Researcher: This site on a DsrE family protein from Gammaproteobacteria mixes greasy side chains with acidic ones, so a binder must cover the former without burying the latter unpartnered. Our binder is a nanobody, numbered sequentially along its chain.

Target: MGETLHYHRILLVRARPGSDASLRGQRRVEAWRNEKARMLVFFHGEGVEHADGEPSTAWRRLAGWHGVSLAVCSGSWIRRHDQPPPEPFVLSSLVEFWNVAIDAREVACFGVADDG

Starting nanobody: QVQLVESGGGLVQPGGSLRLSCVDSRSLLSVSVANWYRQAPGKERELVAALLSDGRALYADSVKGRFTISRDNAKNTVYLQMRDLKPEDTAVYYCNLRYLGNFPGGPWGQGTQVTVSS

In silico complex, binder last:
Amino acid sequence: MGETLHYHRILLVRARPGSDASLRGQRRVEAWRNEKARMLVFFHGEGVEHADGEPSTAWRRLAGWHGVSLAVCSGSWIRRHDQPPPEPFVLSSLVEFWNVAIDAREVACFGVADDG
Amino acid sequence: QVQLVESGGGLVQPGGSLRLSCVDSRSLLSVSVANWYRQAPGKERELVAALLSDGRALYADSVKGRFTISRDNAKNTVYLQMRDLKPEDTAVYYCNLRYLGNFPGGPWGQGTQVTVSS
Repeated sequence: MGETLHYHRILLVRARPGSDASLRGQRRVEAWRNEKARMLVFFHGEGVEHADGEPSTAWRRLAGWHGVSLAVCSGSWIRRHDQPPPEPFVLSSLVEFWNVAIDAREVACFGVADDG
Repeated sequence: QVQLVESGGGLVQPGGSLRLSCVDSRSLLSVSVANWYRQAPGKERELVAALLSDGRALYADSVKGRFTISRDNAKNTVYLQMRDLKPEDTAVYYCNLRYLGNFPGGPWGQGTQVTVSS
């Protein structure tokens, strides 16, 4: 399929906004930005709250960089919100996530508080 | 290749209705989320409706009760039924289908223009 995007760097964020794990995740994306590879940040579980309100500001700034995509697990999102997430966050699924992660050079996961 | 085509837009008076269609060559059975976005001049693109594979739907507050997203798997078509249209619904409407194994879904199509004017 010629339209499938290849992601070299993938970040799975399961930690809620403001946690040490989520801050480390943001710093990881900043460190990766010097690479010319595409990056995917996927929010799952409590991590979907990064797309809601003020927490989304830092991620939106990062998405202004070329090659950074933001995706939100639709199942996790609909359990918590009855409105779509704002741009540039897109609804997706864990199945889609794993399908692209299988070919990534690096996948990092930042869970709740203790994902070090 | 993927050829997603939106249609059904047009000029309509306030209070009117339109049904937008989104057709893709691939089977909808592999779609995890079907989305309708819109973009008005000078504004950011916004997600107005999403339909999950299990039938649950999300709507932006501005369109709740007026818009309905649905799909017809036999026709590989996703619909957006818009009722009680208002001038603020004027925008180019884009369909976006999230296929298993195709993330984040590729480039946007041309969209279909909806204009709500007296």

Modeller: Every structure and outcome here is computed, with predicted complexes judged at their interface and nothing measured. Initially, the binder's CDR2 covers target I78 and the loop around P84, while CDR3 reaches target Y7, L40 and E96. Each step is compared with the baseline, the best design so far.

Researcher: Does binding survive L52→W + L58→M intact?

Modeller: No, it is predicted to weaken greatly. Both CDR2 leucines rest against target I78, and the variant has no reliable placement. Tryptophan may be too bulky, though methionine could also be responsible.

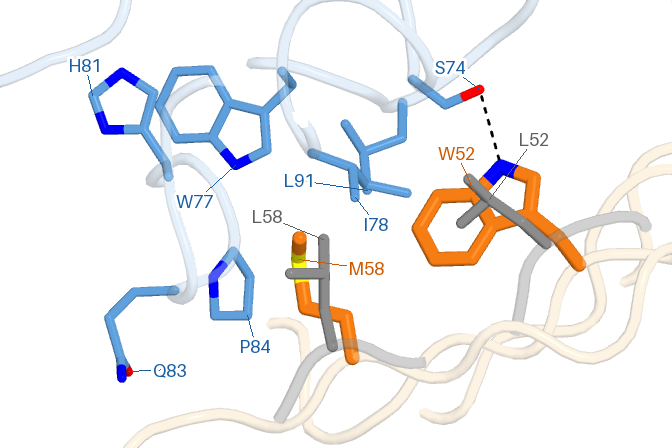
L52→W + L58→M near target S74, I78 and P84, with old side chains gray, new ones orange and target residues blue. Here and below, any dashes link polar atoms that lie close in one sampled model; the text follows the consensus of the predictions, so the two can differ.

Researcher: Does L58→Q + P107→L disrupt association with the target?

Modeller: Yes, severely in the prediction, which finds no dependable arrangement. Binder P107 in CDR3 only grazes target E3, whereas L58 covers target I78 and P84, nonpolar surfaces that may suit glutamine poorly.

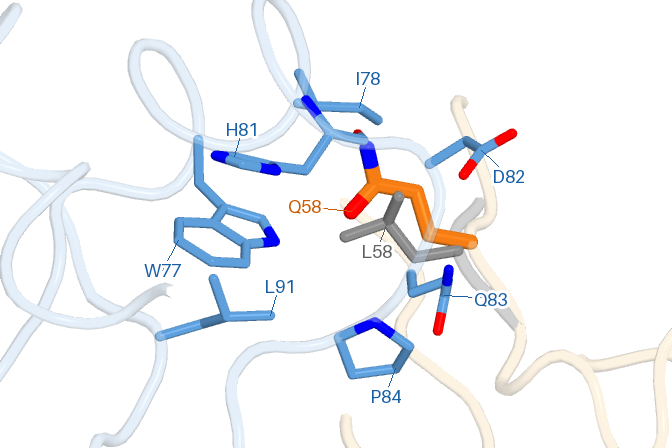
L58→Q overlaid on the baseline pose, near target I78 and P84.

Researcher: Would the nanobody bind better or worse after Y99→L + L100→N?

Modeller: Much better, as modelled, and this becomes the baseline. In CDR3, Y99 hardly meets target E96, but L99 hydrogen-bonds to it through the backbone. Position 100 trades contact with target V95 for a backbone hydrogen bond to target T4. The loop may settle better, though neither mutation can be credited alone.

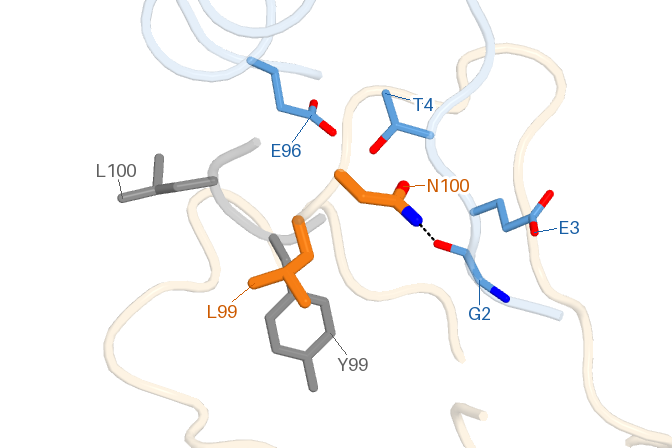
Y99→L + L100→N near target T4 and E96, with the old binder overlaid on the new pose.

Researcher: Does binding survive V33→N + G101→S?

Modeller: No, a large loss is predicted, with the binder's position uncertain. V33 in CDR1 gives target L91 a hydrophobic partner, and G101 in CDR3 bonds to target E96 through its backbone. Added polarity at 33 or reduced flexibility at 101 could interfere.

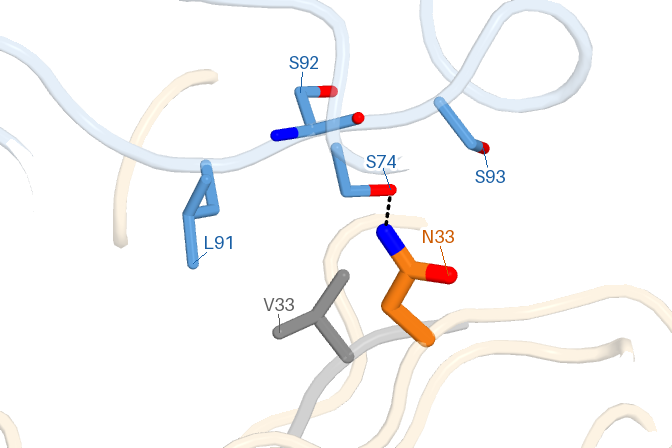
V33→N near target L91 and S92.

Researcher: Does R98→G + N100→K disrupt association?

Modeller: Yes, predicted association weakens. Glycine cannot keep the salt bridge from CDR3's R98 to target E96. Lysine touches target N99 but gives up the backbone bond to target T4. New bonds from binder D61 to target Q83 apparently fail to compensate.

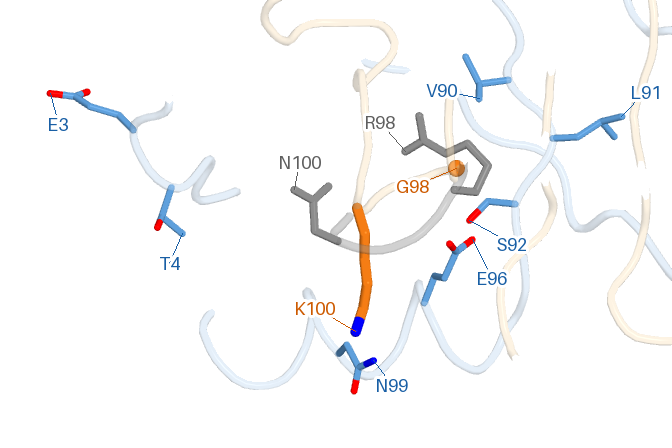
R98→G + N100→K near target T4, E96 and N99.

Researcher: Is binding better or worse after R56→A + N100→E?

Modeller: Far worse, by prediction, and no clear binding mode emerges. Alanine shortens the CDR2 side chain lying against target I78, while glutamate may bring an unwelcome charge near target E3 and E96.

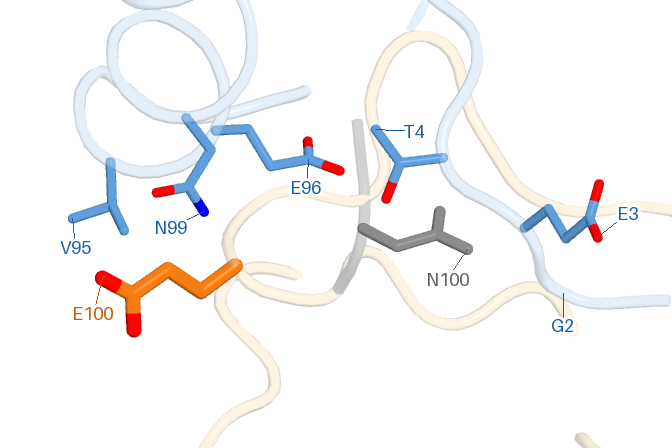
N100→E overlaid on the baseline pose, near target E3 and E96.

Researcher: Does binding withstand R98→E + L99→Y?

Modeller: No, predicted binding falls sharply, without a trustworthy pose. An acid replaces the salt-bridge partner of target E96, which suggests repulsion. Restoring the binder's original tyrosine may also contribute.

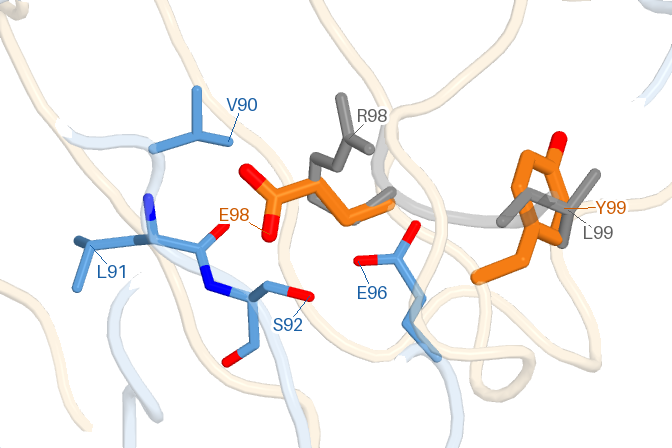
R98→E + L99→Y overlaid on the baseline pose, near target V90 and E96.

Researcher: Does L52→F + G101→K disrupt association?

Modeller: Yes, heavily in the model, leaving the docking unresolved. Phenylalanine may crowd target S74 and I78, where leucine fits, and lysine may hinder the binder backbone's approach to target E96.

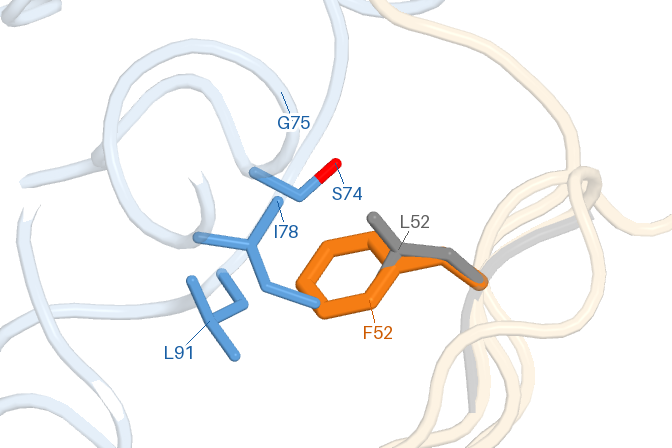
L52→F overlaid on the baseline pose, near target S74 and I78.

Researcher: Would it bind better or worse after F103→Y + P104→R?

Modeller: Better, the prediction says, so both CDR3 mutations carry forward. Tyrosine keeps the ring among target Y7, L40 and A71 and adds a hydrogen bond to target S92. Proline only brushes target S69, whereas arginine lies against target L5, albeit near the target's positive R38. Binder Y37 also gains a hydrogen bond to target E87. The hydroxyl plausibly helps, but its share is unknown.

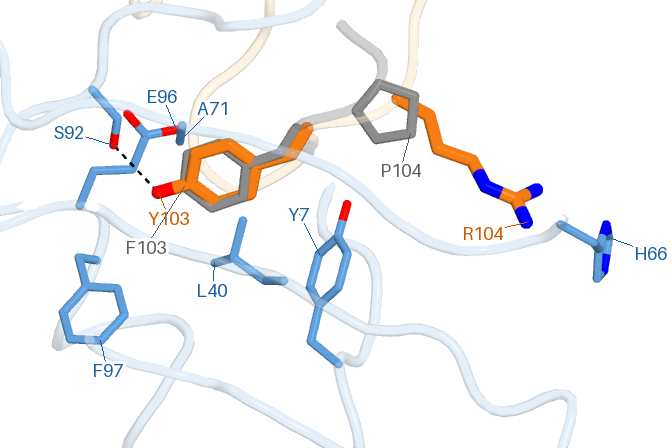
F103→Y + P104→R near target Y7, L40 and S92.

Researcher: Does binding come through L52→Y + N100→A intact?

Modeller: No, it is predicted to weaken substantially. Tyrosine keeps target S74, but binder positions 52 and 58 both lose target L91. Position 100 makes only faint contact before and after, so poorer CDR2 packing seems the likelier cause.

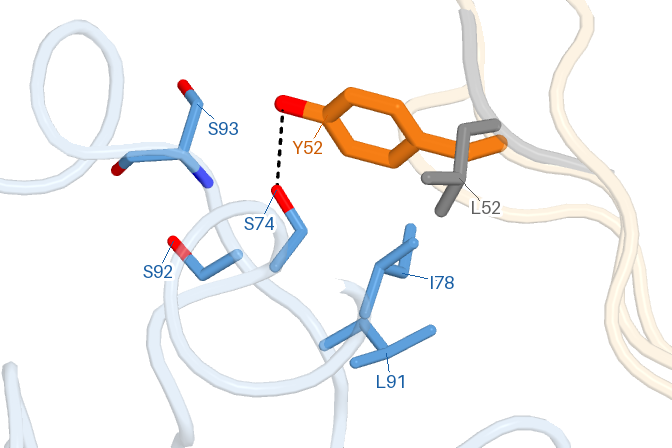
L52→Y near target S74 and L91.

Researcher: Does R56→G + N102→Y disrupt association?

Modeller: Yes, strongly, with no convincing complex predicted. Glycine removes the side chain covering target I78. In CDR3, N102 hydrogen-bonds to the backbone of target E3 and touches target L5, a fit that a large ring may not reproduce.

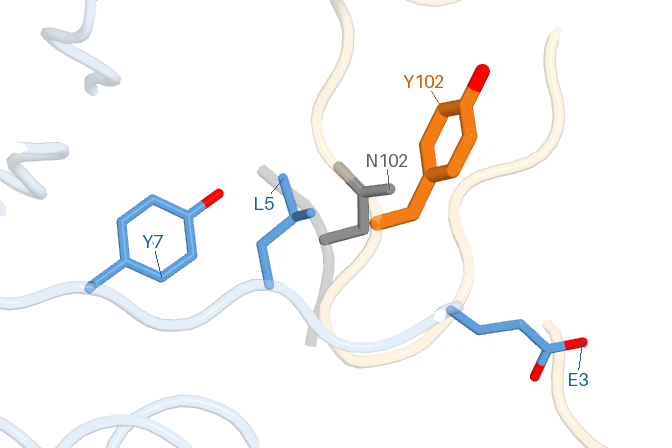
N102→Y overlaid on the baseline pose, near target E3 and L5.

Researcher: Would binding be better or worse with Y59→S + R98→T?

Modeller: Much worse, in the prediction. Position 59 in CDR2 stays marginal. Threonine retains the hydrogen bond to the backbone of target L91 but loses the salt bridge to target E96, suggesting that charge and reach matter. Binder S32 and Y37 also lose their bonds to target E96 and E87.

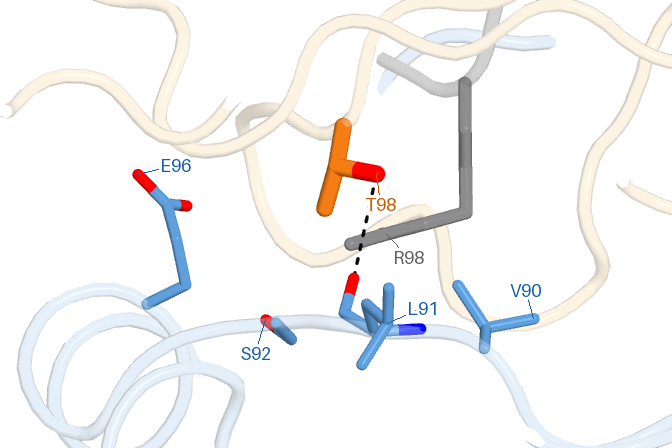
R98→T near target L91 and E96.

Researcher: Does binding survive R98→S + R104→K?

Modeller: No, the computed loss is large. Serine likewise keeps the bond to target L91 without the salt bridge. Lysine preserves the charge at 104 but leaves target L5 and finds no lasting partner. Either loss could matter.

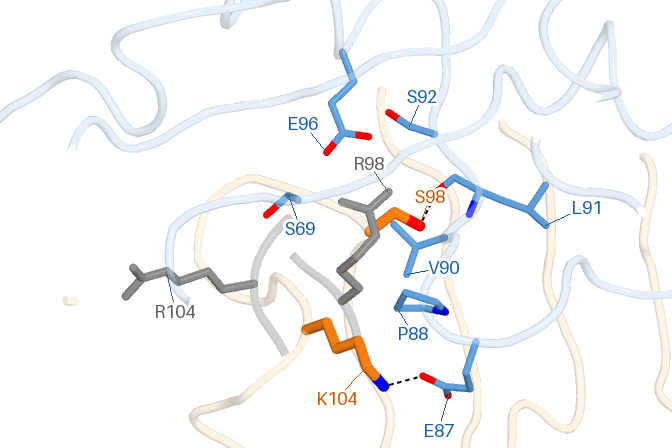
R98→S + R104→K near target S69, L91 and E96.

Researcher: Does N102→L + Y103→F disrupt association?

Modeller: Yes, predicted association suffers badly, and placement is uncertain. Both mutations remove polar groups, which bond to target E3's backbone and to target S92. Earlier baselines accommodate phenylalanine, so I suspect leucine more.

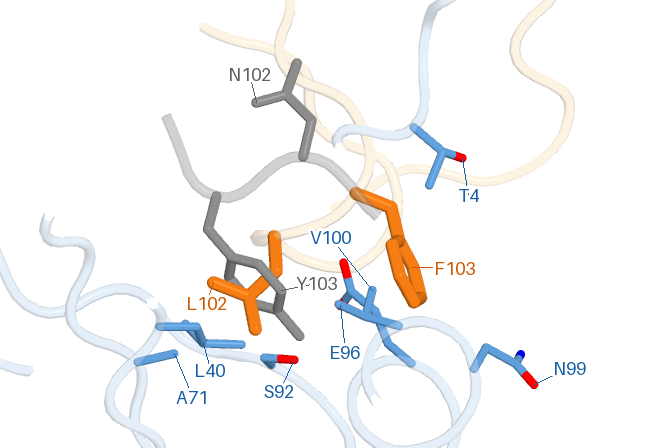
N102→L + Y103→F overlaid on the baseline pose, near target T4 and S92.

Researcher: Better or worse after L52→V + Y103→I?

Modeller: Far worse, as computed. Valine exchanges target L91 for I78. Isoleucine still reaches target L40 and A71 but loses Y7, S92 and E96, suggesting that hydrophobicity alone cannot replace the ring.

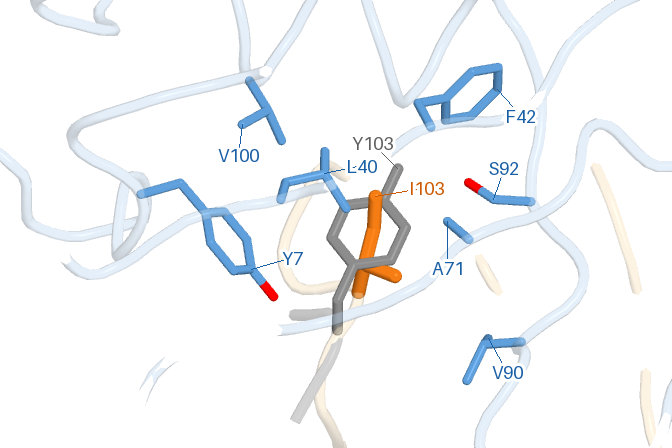
Y103→I near target Y7, L40 and A71.

Researcher: Does binding survive A50→P + N100→R intact?

Modeller: Yes, and it is predicted to improve, making this the baseline. In CDR2, alanine scarcely reaches target L91, while proline nestles against both L91 and P84, although binder L58 lets go of L91. Arginine only skims target T4 and E96. Fuller nonpolar packing is a plausible reason, though arginine's charge could help too.

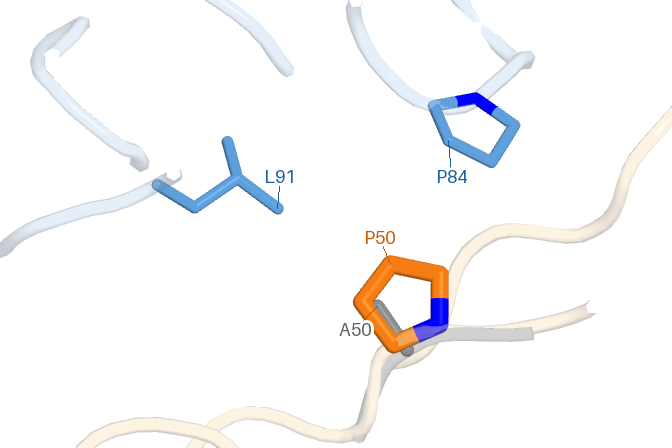
A50→P near target P84 and L91.

Researcher: Does V33→S + Y103→R disrupt association?

Modeller: Yes, drastically in the prediction, with no settled pose. Serine offers target L91 less hydrophobic surface than valine, and arginine puts a charge where the ring meets target L40 and A71. Both look unfavorable.

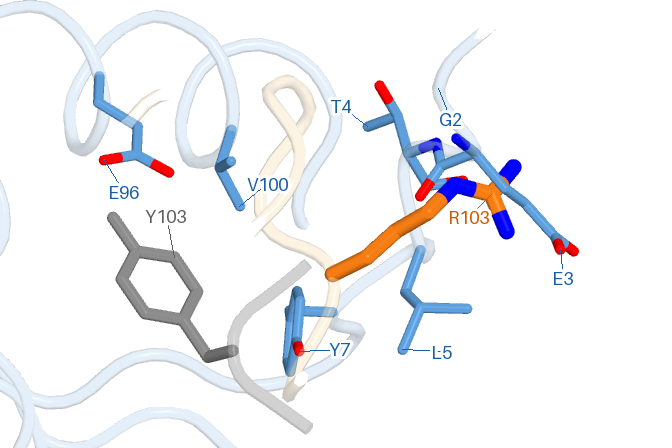
Y103→R overlaid on the baseline pose, near target Y7 and E96.

Researcher: Would it bind better or worse after G101→E + Y103→F?

Modeller: Worse, according to the model. Glutamate gains contact with target N99 and V100, including a hydrogen bond to N99, but loses glycine's backbone pairing with target L5. Phenylalanine keeps the ring's packing without the hydrogen bond to target S92. The lost bonds may outweigh the gains.

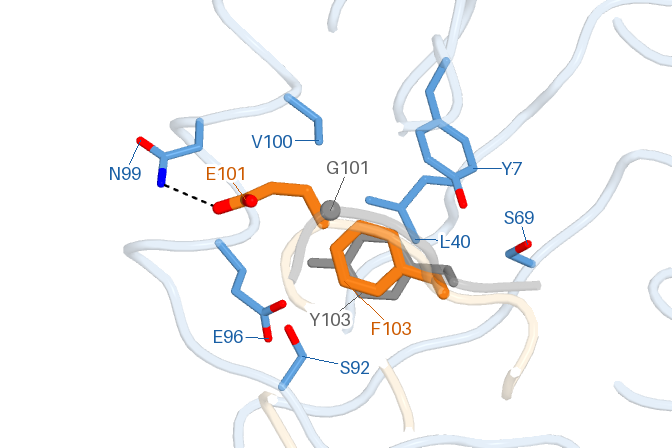
G101→E + Y103→F near target S92, E96 and N99.

Researcher: Does binding survive L58→I + N102→W?

Modeller: No, a steep decline is predicted. Isoleucine keeps most of leucine's contacts but loses target D82. Tryptophan swaps target L5 for G2 and E3, and binder R104 also leaves L5, so bulk may be displacing CDR3.

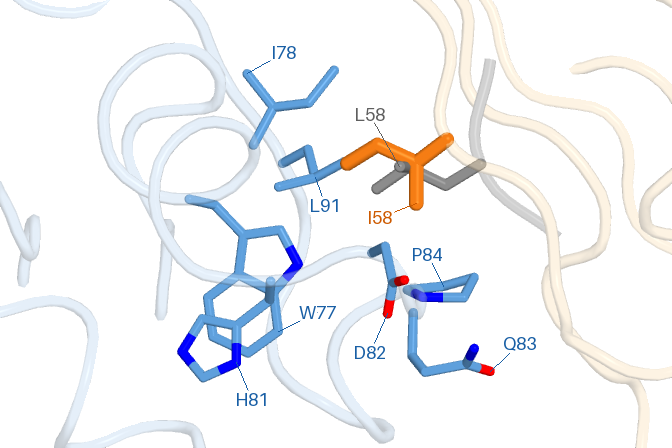
L58→I near target I78, D82 and P84.

Researcher: Which design comes out best overall?

Modeller: The one carrying A50→P + Y99→L + L100→R + F103→Y + P104→R. It is predicted to bind far better than the start, with a confidently modelled interface.

Its sequence: QVQLVESGGGLVQPGGSLRLSCVDSRSLLSVSVANWYRQAPGKERELVAPLLSDGRALYADSVKGRFTISRDNAKNTVYLQMRDLKPEDTAVYYCNLRLRGNYRGGPWGQGTQVTVSS

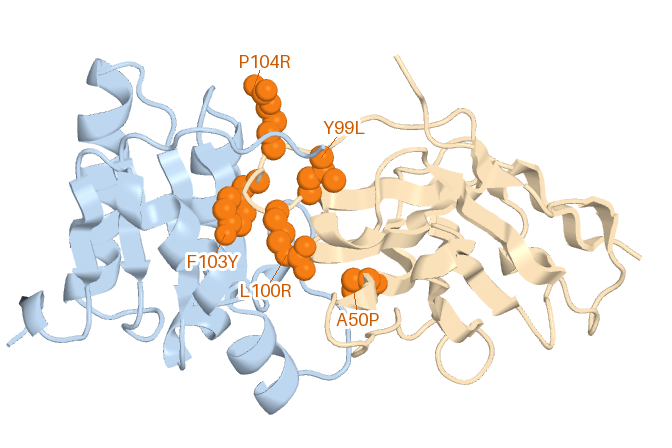
The final complex, target pale blue and binder pale orange, with side chains that differ from the start as orange spheres.

Researcher: What does this target want from a binder?

Modeller: The predictions favor compact hydrophobic side chains at binder positions 33, 50, 52 and 58, together covering target I78, P84 and L91, with R56 also against I78. They favor an aromatic ring at binder 103, preferably tyrosine, lying among target Y7, L40 and A71 and bonding to S92.

The target's acids are partnered: E96 by binder R98 and S32, E87 by binder Y37, and D82 by binder K64. Binder G101, N102 and R104 hold CDR3 against target L5, while position 100 accommodates arginine with little direct contact.

Because the mutations come in pairs, individual preferences remain inferences. Still, the predictions argue against removing the charge at binder 98, placing aromatics at 52 or 102, adding a side chain at 101, making 33 polar, or giving up the ring at 103.